# Changing a minibinder against RsfS, round by round

The target is the bacterial ribosomal silencing factor RsfS.

Target sequence: MNDTKILIEKIKEGIQEKKGKNIIIADLTSIEDTICKYFVICQGNSPSQVNAIVDSVKEFAREGADSKPTAIDGLRNAEWVAMDYSDVLVHVFLPEVRSFYNLEHLWADAKLTQIPDLD

Starting binder: DDRFEKFIEDIKEDFRMLGKIRRKLKKMKNKKLDKKFNKLRSMAIKSLMRIMRAKMRGEDSEEVYEEIDKENEKLEKQIKKLYDEVVEEEKKQ

All structures and binding effects here are predicted by computer, not measured at the bench.

## Round 1: Leu18Met, Gly19Ser, Arg23Glu, Arg53Ser

Q: Taking the starting binder as the reference, predict how methionine in place of its Leu18, serine in place of Gly19, glutamate in place of Arg23 and serine in place of Arg53 affect target engagement.

A: Probably no change, so the reference stays. Ser19 gains a hydrogen bond to the target's Thr34 backbone, but Met18 only grazes Ile35. Arg23's salt bridge to the target's Asp33 disappears, as do Arg53's hydrogen bonds to Trp80 and Tyr101. Gains and losses may cancel.

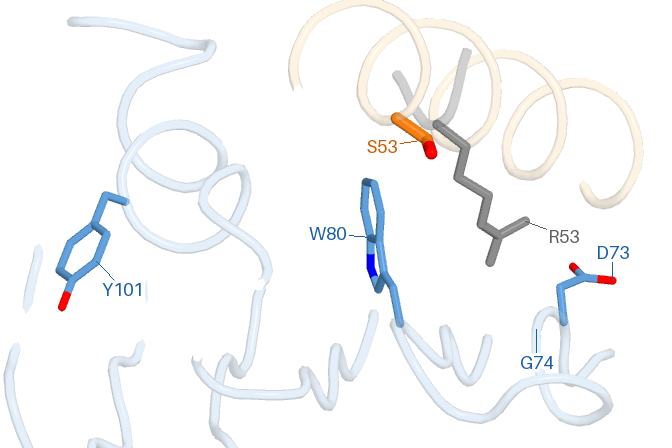
Serine in place of Arg53 near Asp73, Trp80 and Tyr101, with the old side chain gray, the new one orange and target residues blue. Dashes in these pictures mark polar contacts in a single prediction; the description keeps to bonds found in a majority of the models.

## Round 2: Lys12Gly, Arg16Leu, Leu18Gln

Q: Would ordering glycine in place of Lys12, leucine in place of Arg16 and glutamine in place of Leu18 give a better binder?

A: No, a far worse one is predicted, with no reliable placement on the target. Glycine removes the side chain that touches and hydrogen-bonds to the target's Leu106, and can destabilize a helix. Glutamine puts a polar group where leucine meets the target's Ile35. Either could contribute.

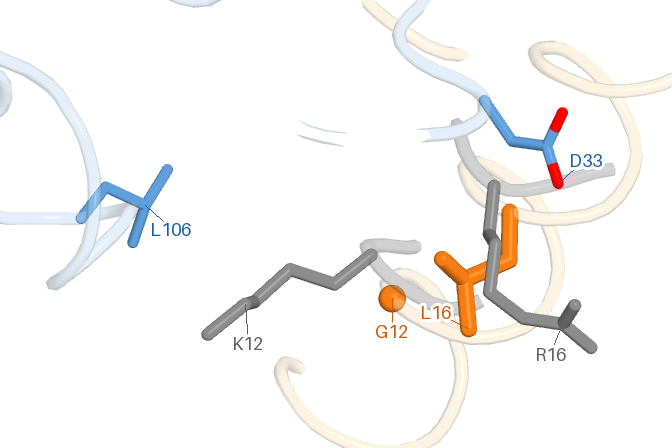
Glycine in place of Lys12 and leucine in place of Arg16, laid onto the reference pose near the target's Asp33 and Leu106.

## Round 3: Leu18Tyr, Lys20Arg, Met49Gln

Q: Should tyrosine in place of Leu18, arginine in place of Lys20 and glutamine in place of Met49 make binding worse?

A: No, it is predicted to be about the same, and the reference stays. Tyr18 still meets the target's Ile35, and Arg20 adds a salt bridge to Asp33. Gln49 loses the target's Ala82 but hydrogen-bonds to the Trp80 backbone, while binder Arg53 stops doing so.

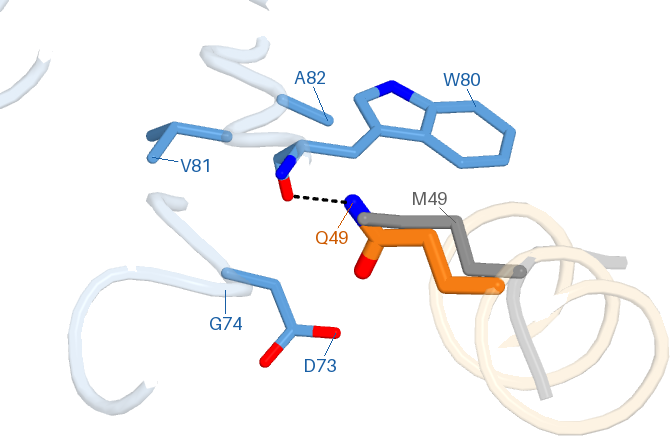
Glutamine in place of Met49 near the target's Asp73, Trp80 and Ala82.

## Round 4: Lys12Glu, Phe15Leu, Met49Glu

Q: With glutamate in place of Lys12, leucine in place of Phe15 and glutamate in place of Met49, is the binder stronger or weaker?

A: Weaker, by prediction, and without a dependable pose. Met49 lies against the target's Asp73, Trp80 and Ala82, so glutamate would bring negative charge beside an acid and a nonpolar patch. That is a plausible cause, but it is not tested alone.

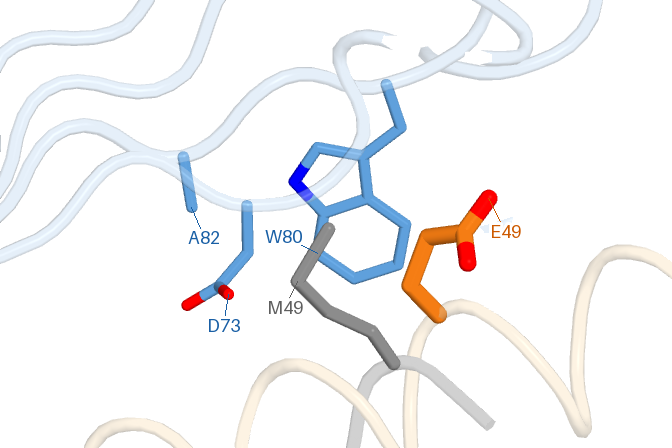
Glutamate in place of Met49 near the target's Asp73, Trp80 and Ala82.

## Round 5: Arg41Tyr

Q: What does tyrosine in place of Arg41 do to engagement?

A: It probably weakens it. Arginine hydrogen-bonds to the backbone of the target's Ile35 and Ser86 and forms a salt bridge with Asp84. Tyrosine rests against Ile35, Asp84 and Leu89 but makes none of those bonds. Bulk apparently cannot replace them.

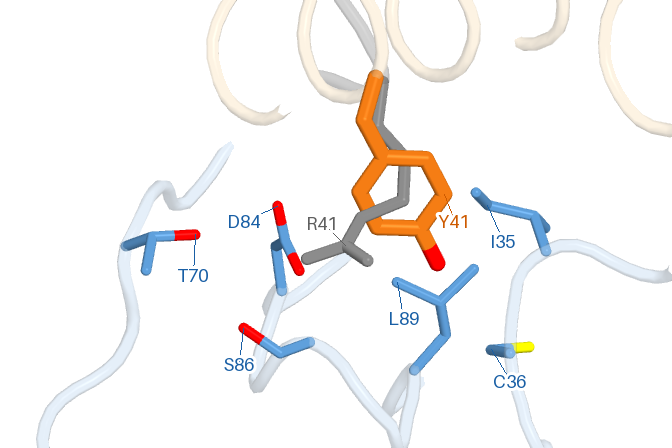
Tyrosine in place of Arg41 near the target's Ile35, Asp84, Ser86 and Leu89.

## Round 6: Arg53His

Q: Would histidine in place of Arg53 be a better binder to order?

A: Yes, it is predicted to be better and becomes the reference. His53 keeps a backbone hydrogen bond to the target's Tyr101 but loses the bond to Trp80. Elsewhere, binder Ser42 and Lys46 gain polar bonds to the target's Asp73, and Phe15 reaches Leu106. The benefit may therefore be indirect.

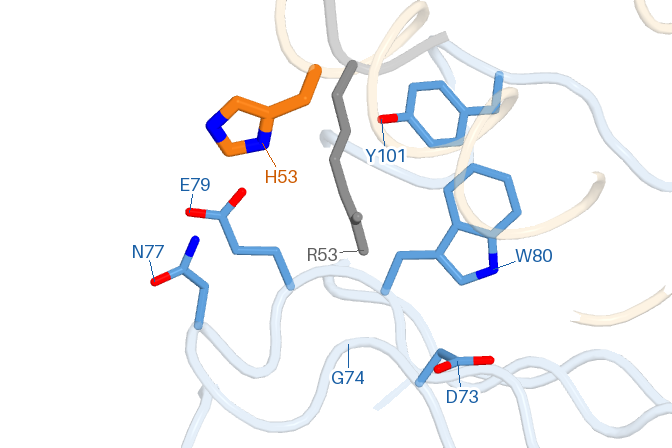
Histidine in place of Arg53 near the target's Glu79, Trp80 and Tyr101.

## Round 7: Met49Ile

Q: Should isoleucine in place of Met49 bind worse than the reference?

A: Yes, worse is the prediction. Both side chains lie against the target's Asp73 and Trp80, so the contacts leave the difference unexplained.

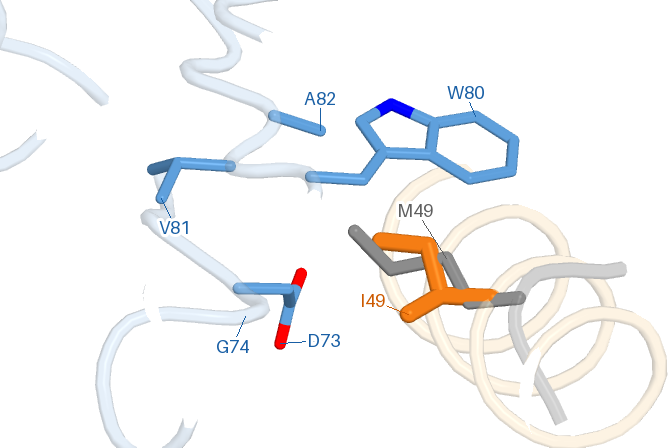
Isoleucine in place of Met49 near the target's Asp73 and Trp80.

## Round 8: Arg41Thr

Q: Is the variant with threonine in place of Arg41 stronger or weaker?

A: Weaker, in the model. Threonine touches only the target's Ile35 and seems too short to bridge to Asp84 and Ser86. Binder Arg22 also loses its hydrogen bond to the target's Thr34.

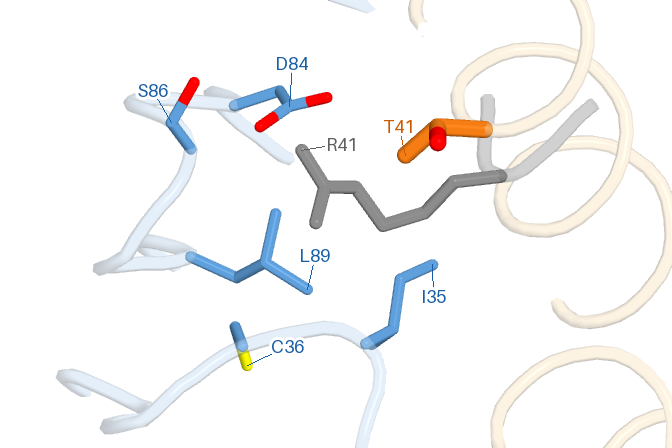
Threonine in place of Arg41 near the target's Ile35, Asp84 and Ser86.

## Round 9: Lys12Glu, Met49Ile, Met56Tyr

Q: Predict engagement with glutamate in place of Lys12, isoleucine in place of Met49 and tyrosine in place of Met56.

A: Probably stronger, and all three changes enter the reference. Glu12 keeps contact with the target's Leu106 and adds a hydrogen bond to Tyr101. Ile49 and Tyr56 keep their predecessors' partners, with Tyr56 against the target's Val97 and Phe100. Binder His53 now hydrogen-bonds to the target's Glu79, and Ser42 switches from Asp73 to Asp84. Since isoleucine alone fares worse, its companions may outweigh it or alter its setting.

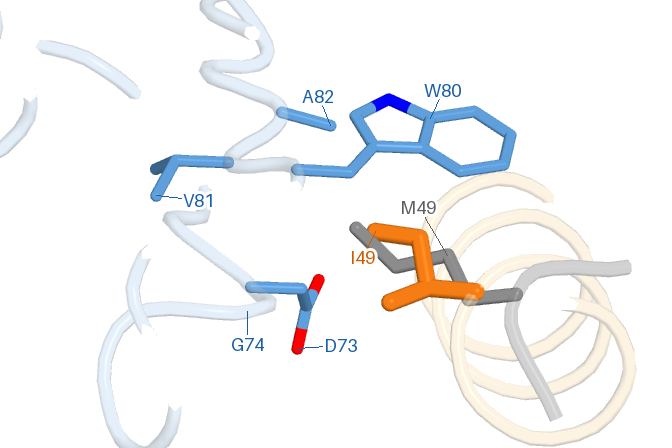
Isoleucine in place of Met49 near the target's Asp73, Trp80 and Ala82.

## Round 10: Glu12Asp, Leu18Gln, Ile45Glu

Q: Would aspartate in place of Glu12, glutamine in place of Leu18 and glutamate in place of Ile45 give a better binder?

A: No, a much worse one is predicted, with no trustworthy pose. The shorter aspartate may not reach the target's Tyr101, and glutamate puts a charge where isoleucine meets the target's nonpolar Leu89. The effects cannot be separated.

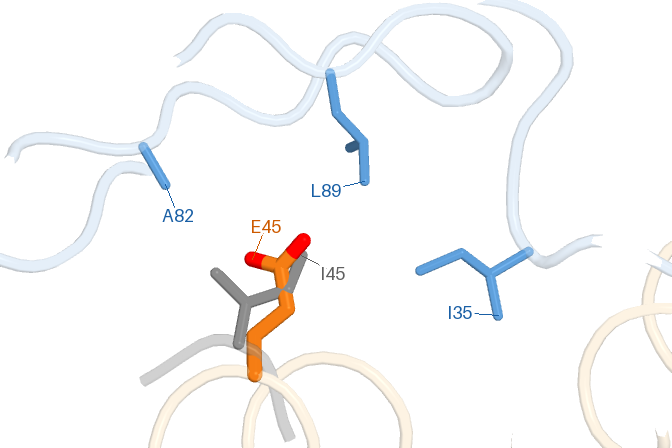
Glutamate in place of Ile45 near the target's Ile35, Ala82 and Leu89.

## Round 11: Glu12Gln

Q: Should glutamine in place of Glu12 bind worse?

A: Yes, far worse by prediction. Despite its similar size, glutamine loses the hydrogen bond to the target's Tyr101 and only brushes Leu106. A charged carboxylate is a stronger hydrogen-bond acceptor than an amide, which may explain the gap.

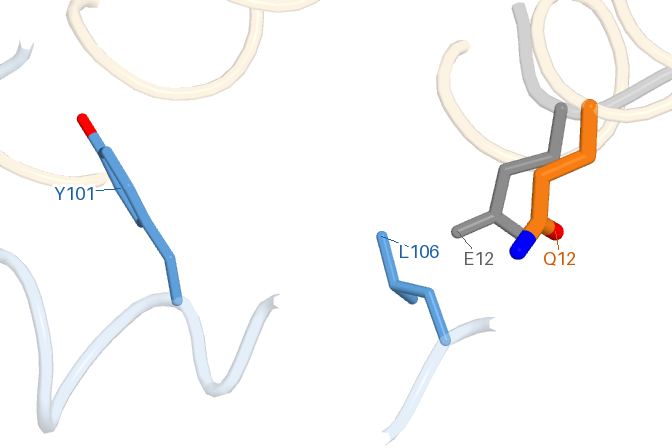
Glutamine in place of Glu12 near the target's Tyr101 and Leu106.

## Round 12: Glu12Ala, Ile49Val, Tyr56Asn

Q: Do alanine in place of Glu12, valine in place of Ile49 and asparagine in place of Tyr56 make a stronger or weaker binder?

A: Much weaker, as modelled. Ala12 cannot hydrogen-bond to the target's Tyr101, and Val49 keeps Trp80 but loses Asp73. Asn56 trades contact with the target's Val97 and Phe100 for a hydrogen bond to Ser99. Binder Met52 and Lys55 also lose aromatic partners, suggesting that this whole region loosens.

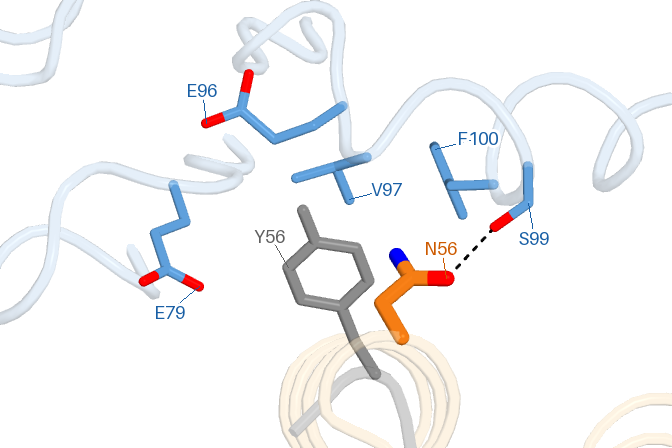
Asparagine in place of Tyr56 near the target's Val97, Ser99 and Phe100.

## Round 13: Phe15Asn

Q: How does asparagine in place of Phe15 affect engagement?

A: It probably becomes far weaker. Phenylalanine lies against the target's Ile35 and Trp107, whereas asparagine reaches only Ile35. A small polar amide likely suits this greasy surface poorly.

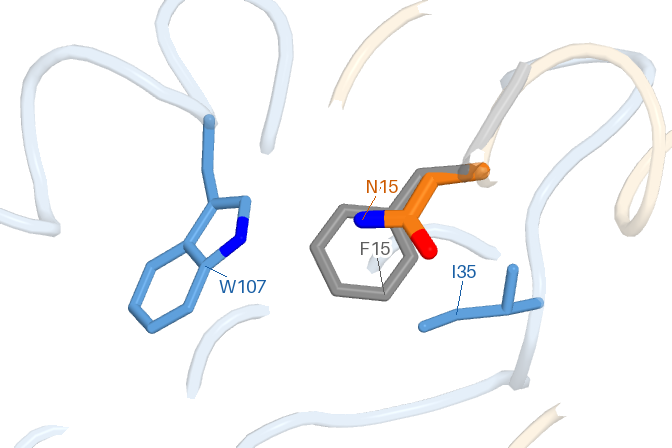
Asparagine in place of Phe15 near the target's Ile35 and Trp107.

## Round 14: Ser42Ala

Q: Would ordering alanine in place of Ser42 improve on the reference?

A: Yes, it is predicted to bind better and is carried forward. Serine's hydrogen bond to the target's Asp84 goes, and alanine only skims Ala71 and Asp73, so contacts do not explain the gain. Alanine's greater preference for helices may help.

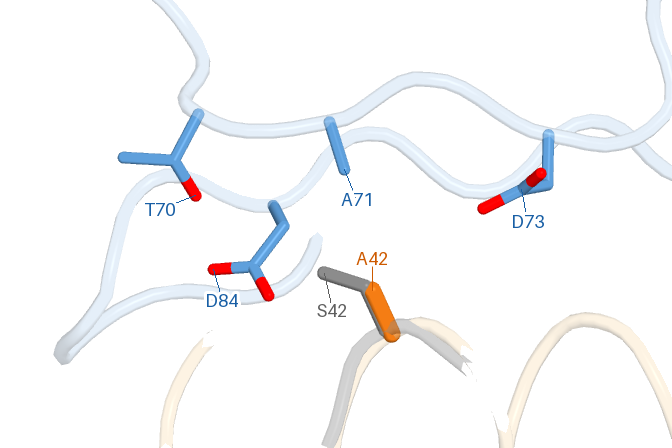
Alanine in place of Ser42 near the target's Ala71, Asp73 and Asp84.

## Round 15: Phe15Leu, Phe37Tyr, Asn38Met, Arg57His

Q: Should leucine in place of Phe15, tyrosine in place of Phe37, methionine in place of Asn38 and histidine in place of Arg57 bind worse?

A: No, better binding is predicted, and all four enter the reference. Leu15 keeps nonpolar contact with the target's Ile35, though it loses Leu106. Positions 37 and 38, previously marginal, now engage: Tyr37 hydrogen-bonds to the target's Ile35 backbone, and Met38 rests against Ser86. His57 replaces a salt bridge to the target's Glu79 with a hydrogen bond and close contact. No single change can claim the gain.

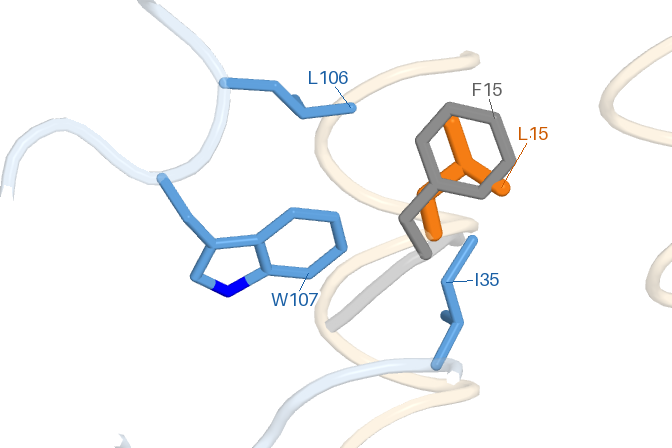
Leucine in place of Phe15 near the target's Ile35, Leu106 and Trp107.

## Round 16: Glu12Leu, Arg16His, Arg23Leu, Lys55Glu

Q: With leucine in place of Glu12, histidine in place of Arg16, leucine in place of Arg23 and glutamate in place of Lys55, is binding stronger or weaker?

A: Far weaker, by prediction. Glu12's hydrogen bonds to the target's Tyr101 and His105 vanish, as do Arg23's salt bridges to Glu32 and Asp33. His16 meets the target's Asp33 and Glu55 still touches Phe100, but this apparently cannot compensate.

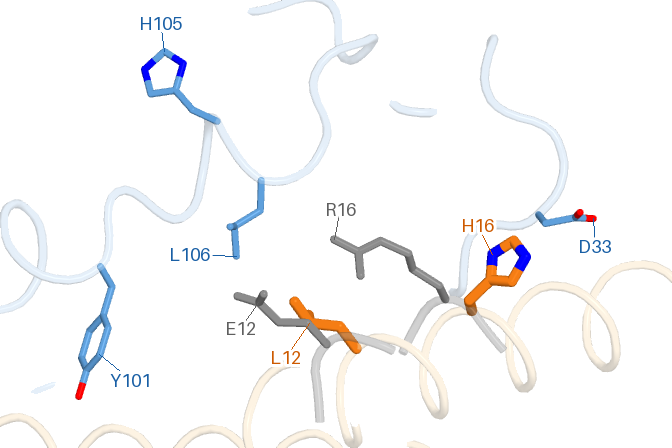
Leucine in place of Glu12 and histidine in place of Arg16 near the target's Asp33, Tyr101, His105 and Leu106.

## Round 17: Leu15Phe, Arg41Leu, Lys46Asp, Ile49Val

Q: Predict engagement with phenylalanine in place of Leu15, leucine in place of Arg41, aspartate in place of Lys46 and valine in place of Ile49.

A: Probably far weaker, and no credible pose emerges. Leucine cannot make Arg41's polar bonds, and Asp46 would face a like charge in the target's Asp73. Both are suspects, though neither is isolated.

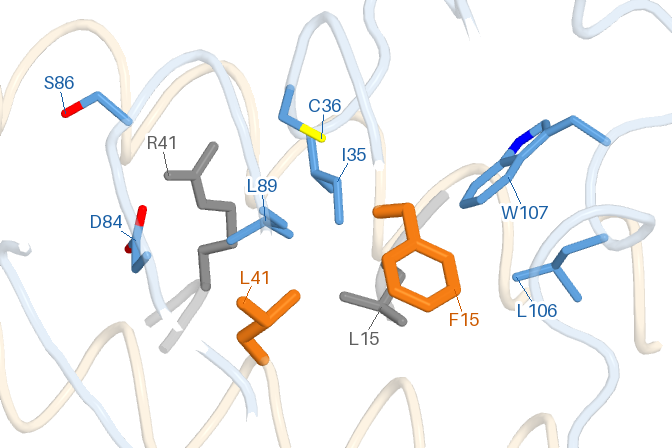
Leucine in place of Arg41 and phenylalanine in place of Leu15 near the target's Ile35, Asp84, Ser86 and Trp107.

## Round 18: Met52Leu

Q: Would leucine in place of Met52 give a better binder?

A: No, an equivalent one is predicted, so methionine stays. Both nestle against the target's Trp80, Phe100 and Tyr101, an aromatic cluster that seems to accept either nonpolar side chain.

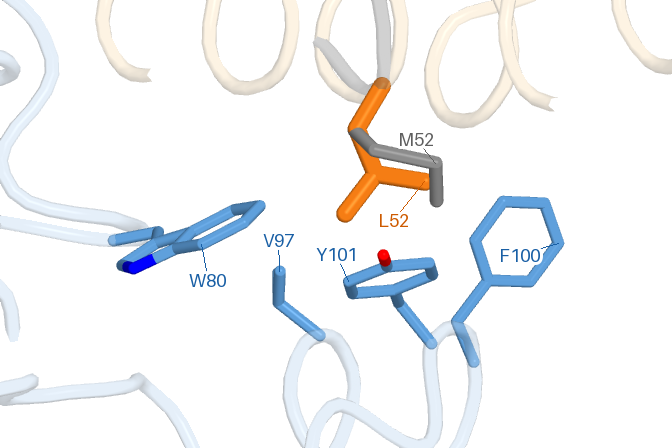
Leucine in place of Met52 near the target's Trp80, Phe100 and Tyr101.

## Round 19: Arg41Phe

Q: Should phenylalanine in place of Arg41 bind worse?

A: Yes, far worse in the prediction, with no reliable placement. The ring offers neither a charge for the target's Asp84 nor hydrogen-bond donors for the Ile35 and Ser86 backbone. Like tyrosine and threonine, it suggests this site needs arginine's long, charged reach.

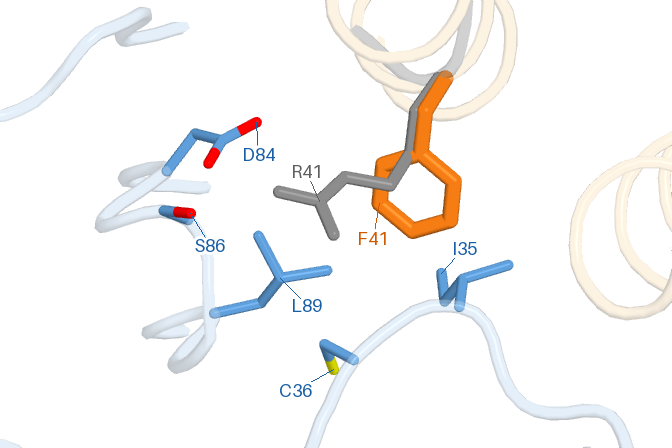
Phenylalanine in place of Arg41, laid onto the reference pose near the target's Ile35, Asp84 and Ser86.

## What RsfS wants from a binder

The best design comes from round 15. It has a confidently modelled interface and is predicted to bind far better than the start.

Final binder: DDRFEKFIEDIEEDLRMLGKIRRKLKKMKNKKLDKKYMKLRAMAIKSLIRIMHAKYHGEDSEEVYEEIDKENEKLEKQIKKLYDEVVEEEKKQ

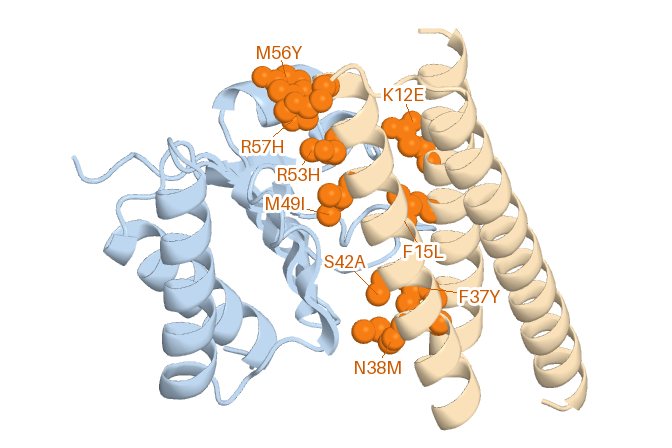
The final complex, with the target pale blue, the binder pale orange and side chains that differ from the start as orange spheres.

The predictions most clearly favor two polar anchors on the binder: Arg41, bonding to the target's Asp84 and the Ile35 and Ser86 backbone, and Glu12, bonding to Tyr101 and His105. They also favor nonpolar side chains: leucine or phenylalanine at 15 against the target's Ile35, and methionine or leucine at 52 against Trp80, Phe100 and Tyr101. Binder Ile45, Ile49 and Tyr56 cover the target's Leu89, Trp80 and Phe100 respectively, though the evidence for them comes from combined changes, and Ile49 alone fares worse than methionine.

Around these, the favored design sets Arg22, Arg23 and Lys46 beside acidic target residues and His53 and His57 beside the target's Glu79, with alanine at 42 and Tyr37 and Met38 adding contacts. The predictions argue against replacing either anchor, even with a look-alike such as glutamine at 12, and against a small polar residue at 15. Less certainly, they disfavor acids at 45, 46 or 49.